Mutating a minibinder against the FAD assembly factor SdhE

The surface that this binder covers on SdhE, an FAD assembly factor from Gammaproteobacteria, is mostly helical, with stretches of loop and a mix of hydrophobic and charged side chains. The binder is a miniprotein of 79 residues with three helices. All structures and binding outcomes here are computed predictions, not laboratory measurements.

The target sequence is: MAQDSRIPGDLQKIYWRSRRGMLELDLLLVPFTLEAYAGLSPADQLRYRQLLECEDQDLFAWLMRREAAADRQPLIDRILAHNSARSEKAD

The starting binder is: SSAFLEFLRRNRPRSRRGLEAALRFLRRVRRFILRFLPVMRANPHPDEEEKERLIRQYEGYLRETERLIRETERALRRV

In silico complex, binder last:
């Protein structure tokens, strides 16, 4: 079993919930789960878990079309910022 | 399926700037899939048949992404 690819047990449920089957969403949510979630405050972790319970259609609108409501906007911005930073670092 | 990969397949940009932007995106997608597939393979899923379906789906995404990268690189050389 590949040790470098193993997800900690406490993240496995979050990981499978963040995998939506839509490539566009997975591209944003999966890296955030694996790389940022553990560093979030407990309040933001709860907000993220609640976000993952929303429908794919809503997630797509908020993440891809920037249509999030004000109460979700800070978390959506963090997810988008995390992926922008990843793109710049990976070059 | 990925609507964005399908869009790029059907609507390839014609400008240098558009081709470069498409190539950057496609390379990000390839990098993501190459990192994600080993994670899927290494971690248990409650439904192993669903896991295998997802692995095959992402293997298909990888092949399509690599094809689009090659096509975009060729187009960029001709601009």
């Amino acid at each position: 079993m590949a040790q470098d690819s193993r997800i900690p047990g406490d993240l496995q449920k979050i990981y499978w919930r963040s995998r939506r089957g839509m490539l566009e969403l997975d591209l944003l949510l999966v890296p955030f789960t694996l790389e940022a979630y553990a560093g979030l405050s407990p309040a933001d972790q709860l907000r993220y878990r609640q976000l993952l319970e929303c429908e794919d259609q809503d997630l797509f609108a908020w993440l891809m079309r920037r249509e999030a409501a004000a109460d979700r906007q800070p978390l959506i911005d963090r997810i988008l910022a995390h992926n922008s930073a990843r793109s710049e670092k990976a070059d | 399926s990925s609507a964005f990969l399908e869009f790029l397949r059907r609507n390839r940009p014609r400008s240098r700037r558009g081709l470069e932007a498409a190539l950057r995106f496609l390379r990000r997608v390839r990098r993501f899939i190459l990192r994600f597939l080993p994670v899927m393979r290494a971690n248990p899923h409650p439904d192993e048949e669903e896991k295998e379906r997802l692995i095959r789906q992402y293997e298909g995404y990888l092949r399509e992404t690599e094809r689009l990268i090659r096509e975009t690189e060729r187009a960029l050389r001709r601009v």

In the starting model, the binder's N-terminal end hydrogen bonds to target Glu24, and all three helices touch target Leu23. The loop after the second helix reaches target Ser5, Ile7 and Trp16. Each design makes one mutation in the best design so far and is compared with it.

The first design changes Arg31 to Ala in the second helix, and the prediction is a probable wash. Arginine rests against target Ala90, while alanine makes no lasting contact. That touch seems to contribute little, and the starting design stays.

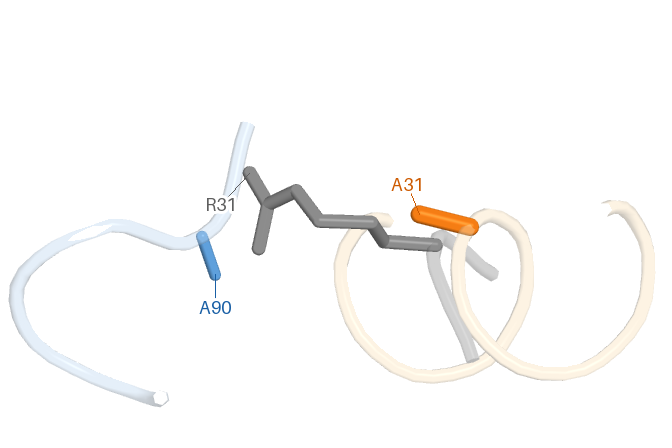
Arg31 to Ala beside target Ala90, with the old side chain in gray, the new one in orange and the target in blue. Only one of the repeated predictions is pictured each time, with dashes for its possible hydrogen bonds; the text follows the consensus of the predictions, so the two can differ.

With Val39 changed to Asn, further along that helix, interaction with the target is predicted to be unaffected. Valine lies against target Ser5, Ile7 and Tyr15, whereas asparagine hydrogen bonds to the Ser5 backbone. The polar bond may offset the lost packing. Val39 stays.

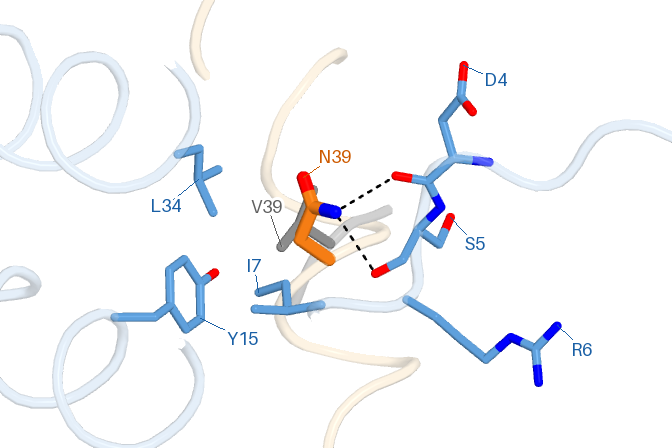
Val39 to Asn, with target Ser5, Ile7 and Tyr15.

The binder bearing Phe4 to Asp, in the first helix, is modelled to engage the target about as tightly as the best design so far. Aspartate brings a like charge near target Glu24, but the hydrogen bond to that residue comes from the binder's backbone and survives, which may explain the tolerance. Phe4 is retained.

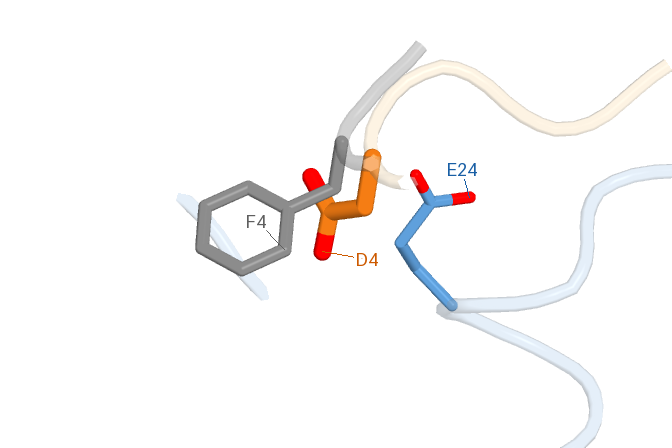
Phe4 to Asp, with target Glu24.

After Phe32 to Lys, in the second helix, the binder is expected to show about the same affinity. The ring spans target Leu23, Asp26, Leu27, Val30 and Pro31, of which lysine keeps only Leu27. Binder Phe36 picks up target Asp26 and Leu27, perhaps compensating. The mutation is not kept.

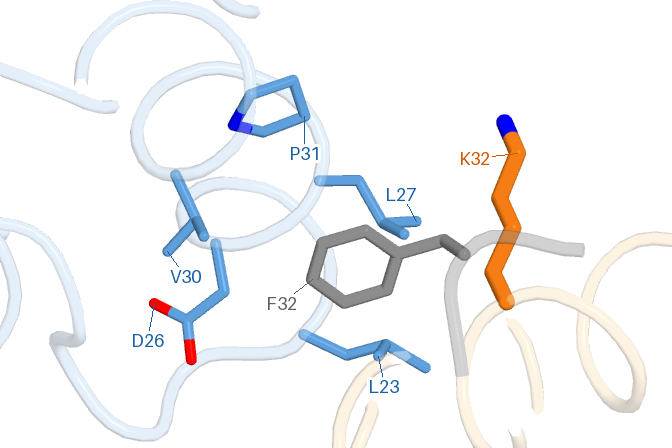
Phe32 to Lys, with target Leu23, Asp26, Leu27, Val30 and Pro31.

Arg28 to Glu, one turn earlier, probably makes no difference to predicted binding. Both side chains hydrogen bond to target Ser87, whose hydroxyl can act as donor or acceptor and so suits either charge. Arg28 stays.

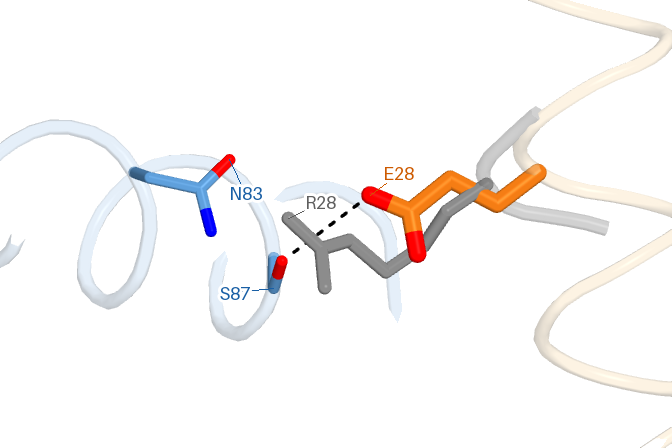
Arg28 to Glu, with target Asn83 and Ser87.

When Arg35 changes to Glu in the second helix, interaction with the target is predicted to be favored. The arginine sits near target Arg86, positive against positive, and glutamate forms a salt bridge there instead. This apparently outweighs its closeness to the target's own Glu35. The mutation is carried forward.

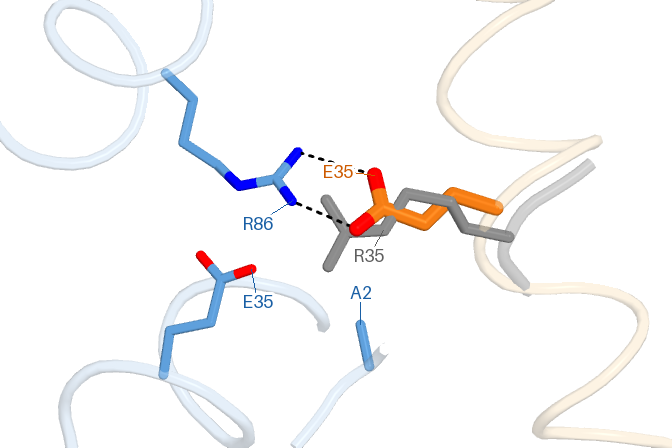
Arg35 to Glu, with target Glu35 and Arg86.

The binder bearing Phe32 to Ile is predicted to engage the target less tightly than the best design so far. Of the ring's partners, isoleucine reaches only target Leu27, although binder Ile33 and Phe36 take over some contacts. Lysine lost the same partners without penalty before the binder gained Glu35, so lost packing is at most part of the explanation. Phe32 stays.

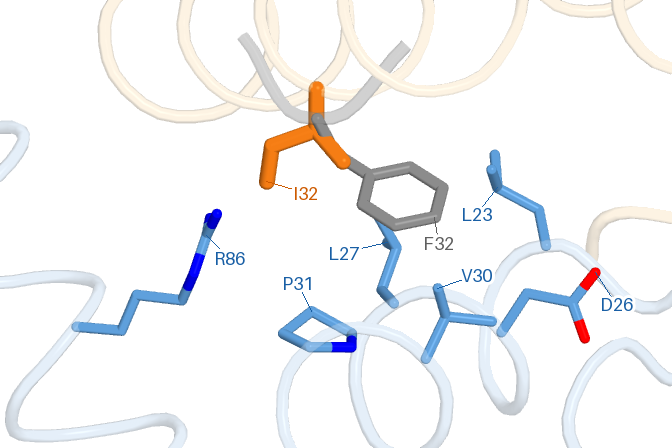
Phe32 to Ile, with target Leu23, Asp26, Leu27, Val30 and Pro31.

After Asn43 to Ser, in the loop beyond the second helix, the binder shows a loss in computed affinity. Asparagine hydrogen bonds to the backbone of target Ser5 and Ile7, while the shorter serine merely touches Ile7. In this design, nothing seems to make up for those bonds, and the mutation is dropped.

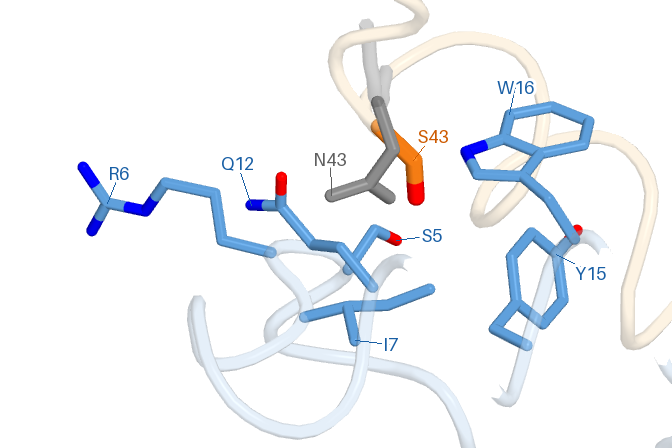
Asn43 to Ser, with target Ser5, Arg6 and Ile7.

Phe32 to Val is a probable impairment of predicted binding. Like isoleucine, the small, branched valine holds only target Leu27, and binder Val29 loses target Leu23. Hydrophobic character alone does not appear to replace the ring, which is retained.

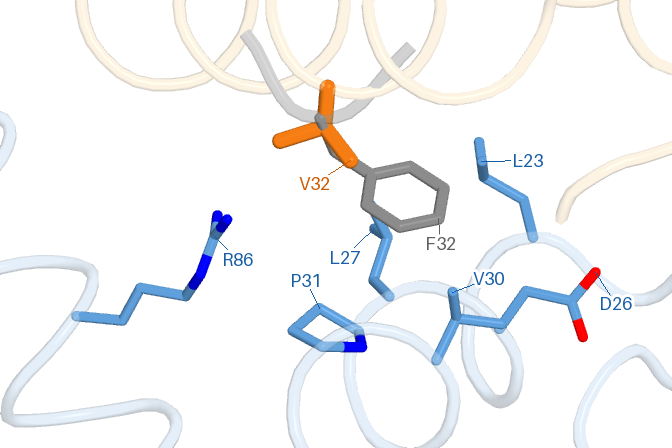
Phe32 to Val, with target Leu23, Asp26, Leu27, Val30 and Pro31.

With Phe32 changed to Asp, the interaction is expected to be disfavored. Aspartate keeps target Leu27 and gains a salt bridge to target Arg86, but gives up the ring's other partners, and binder Phe36 loses target Leu34 and Arg86. The charge pair seems too little to pay for placing a carboxylate by a largely nonpolar patch. Phe32 stays.

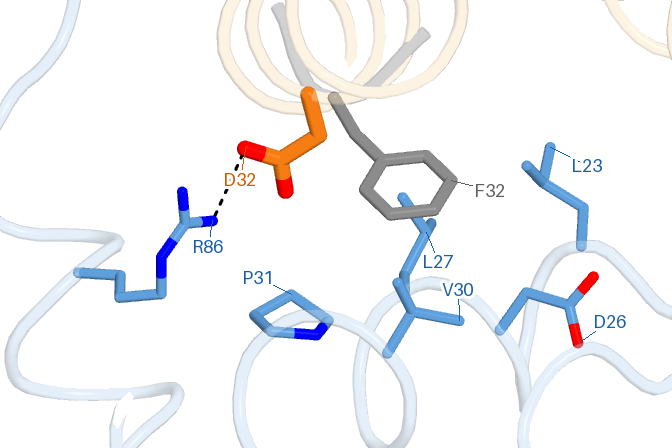
Phe32 to Asp, with target Leu23, Asp26, Leu27 and Arg86.

The binder bearing Tyr61 to Trp, in the third helix, is modelled to engage the target more tightly than the best design so far. Tyrosine touches only target Leu23, while the larger indole also covers Gly21 and Met22 in the adjoining loop. The broader contact plausibly accounts for the gain, even though binder Tyr58 loses target Leu23. Trp61 is carried forward.

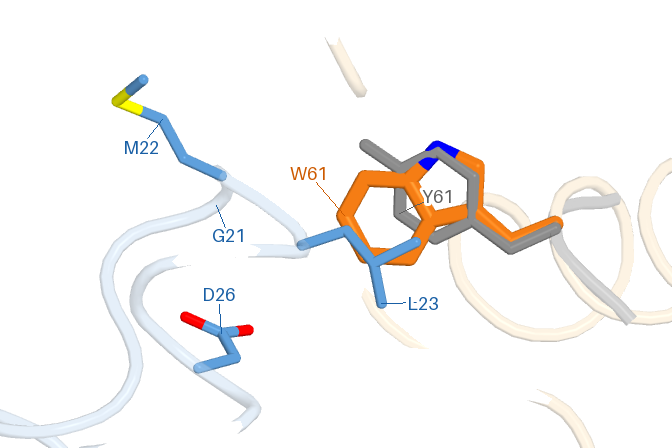
Tyr61 to Trp, with target Gly21, Met22 and Leu23.

After Leu54 to Ser, also in the third helix, the binder shows a gain in predicted affinity. Leucine only grazes target Trp16 and Arg19, whereas serine hydrogen bonds to Arg19. A small polar group likely suits this charged neighbor better than a loosely seated hydrophobic one. Ser54 is kept.

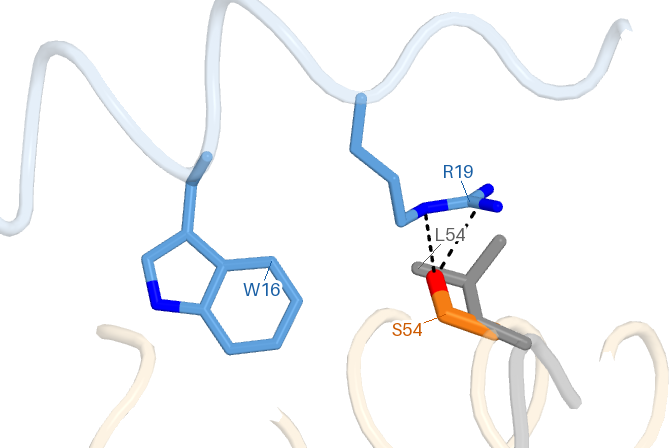
Leu54 to Ser, with target Trp16 and Arg19.

Gln57 to Tyr, one turn further on, probably weakens modelled binding. Glutamine hydrogen bonds to target Arg19 and to the backbone of target Gly21. Tyrosine loses these bonds and only skims target Gly21, Met22 and Leu23, suggesting that its rigid ring cannot settle where the flexible amide fits. Gln57 stays.

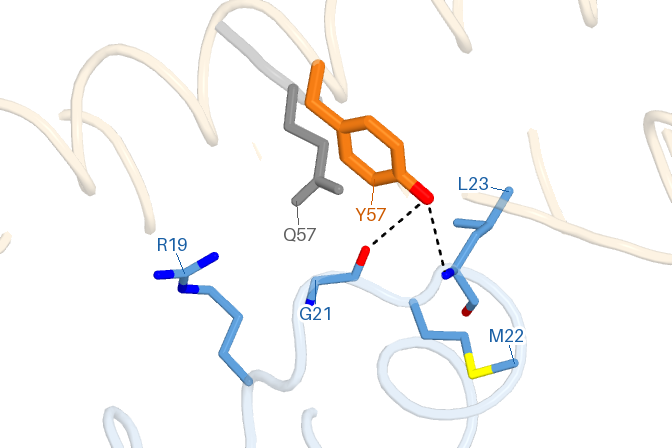
Gln57 to Tyr, with target Arg19, Gly21, Met22 and Leu23.

With Asn43 changed to Val, interaction with the target is predicted to be favored. The loop residue gives up hydrogen bonds to target Ser5, Ile7 and Gln12 and nestles against target Gln12, Tyr15 and Trp16. Elsewhere, binder Phe25 meets target Leu27 and binder Arg28 bonds to target Asn83, while binder Phe4 and Val39 lose some packing. The new seat beside aromatic rings may repay the lost bonds. Val43 is carried forward.

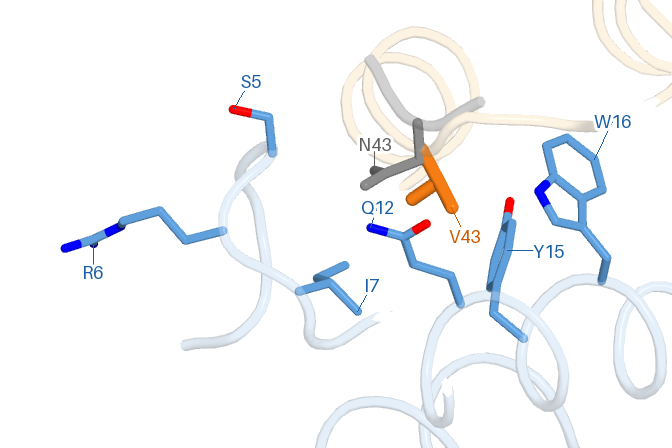
Asn43 to Val, with target Ser5, Ile7, Gln12, Tyr15 and Trp16.

The binder bearing Val43 to Ser is expected to hold the target about as tightly as the best design so far. Serine stays against target Tyr15 and Trp16, and binder Val39 and Ala42 gain target Ser5. Serine fared worse than asparagine in an earlier design, where it lay against target Ile7, so the loop's placement may matter more than valine's hydrophobicity. Val43 stays.

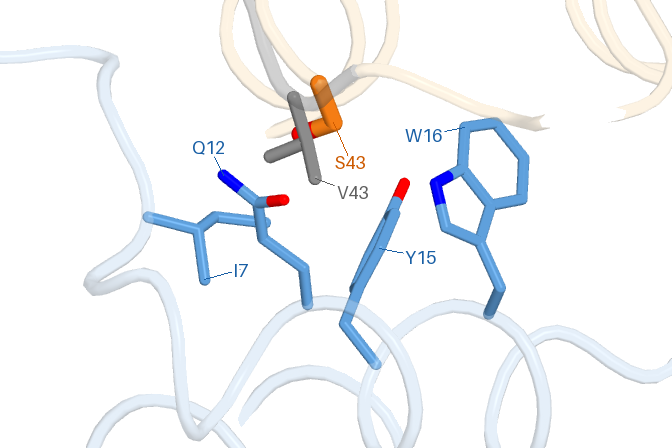
Val43 to Ser, with target Gln12, Tyr15 and Trp16.

After Arg28 to Ser, computed affinity is on a par with the best design so far. The hydrogen bond to target Asn83 disappears and serine finds no stable partner, so that bond appears dispensable. The mutation is not kept.

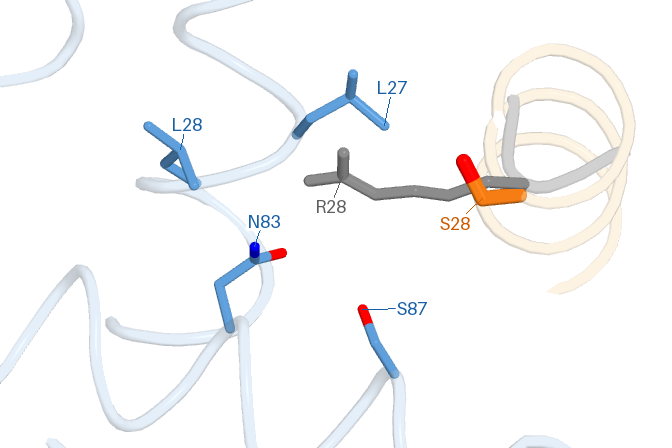
Arg28 to Ser, with target Leu27, Leu28, Asn83 and Ser87.

Arg31 to Met is predicted to be a probable wash. Methionine is long like arginine but uncharged, and it does not maintain the contact with target Ala90. As with alanine, this carries no evident cost. Arg31 stays.

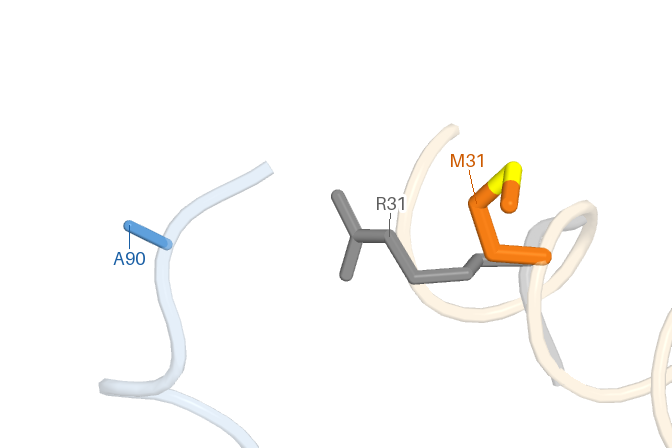
Arg31 to Met, with target Ala90.

With Arg31 changed to Leu, the modelled interaction is essentially unaffected. Leucine also loses target Ala90 and finds nothing in its place, suggesting that no hydrophobic pocket lies within reach. Arg31 is retained.

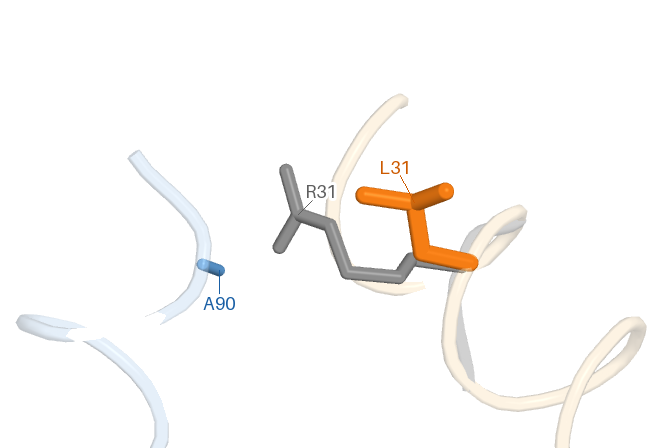
Arg31 to Leu, with target Ala90.

The best design overall combines Arg35 to Glu, Tyr61 to Trp, Leu54 to Ser and Asn43 to Val. It is predicted to bind far better than the starting design, and its interface is modelled with confidence.

Its sequence is: SSAFLEFLRRNRPRSRRGLEAALRFLRRVRRFILEFLPVMRAVPHPDEEEKERSIRQYEGWLRETERLIRETERALRRV

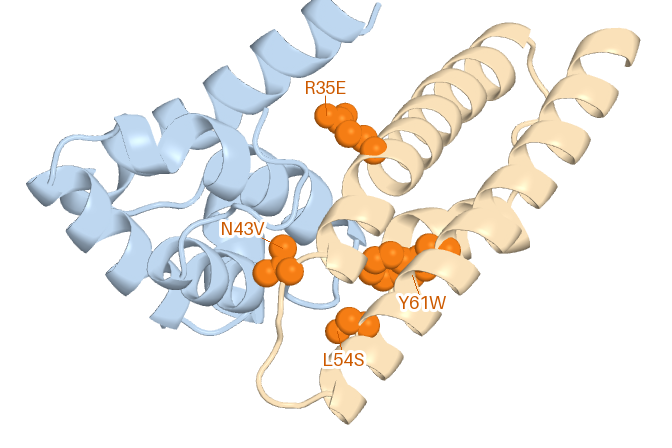
The whole final complex, with the target in pale blue, the binder in pale orange and the mutated side chains as orange spheres.

Against this target, the predictions favor broad aromatic side chains around target Leu23: binder Phe32 stretching to target Pro31, and binder Trp61 covering target Gly21 and Met22. Near target Arg19 they favor hydrogen bonding residues, Ser54 and Gln57, and opposite target Arg86 they prefer an acid at binder position 35. Binder position 43 does best against target Tyr15 and Trp16, where valine and serine serve about equally. The binder's N-terminal hydrogen bonds to target Glu24, and the bond from its Tyr58 to target Asp26, appear in both the starting and final models, though their worth is untested.

Binder positions 4, 28, 31 and 39 tolerate the replacements tried, without predicted gain. The predictions argue against isoleucine, valine or aspartate at binder position 32, arginine at 35, a loosely packed leucine at 54 and tyrosine at 57. They also discourage giving up the loop's hydrogen bonds to the target backbone unless position 43 finds a new seat.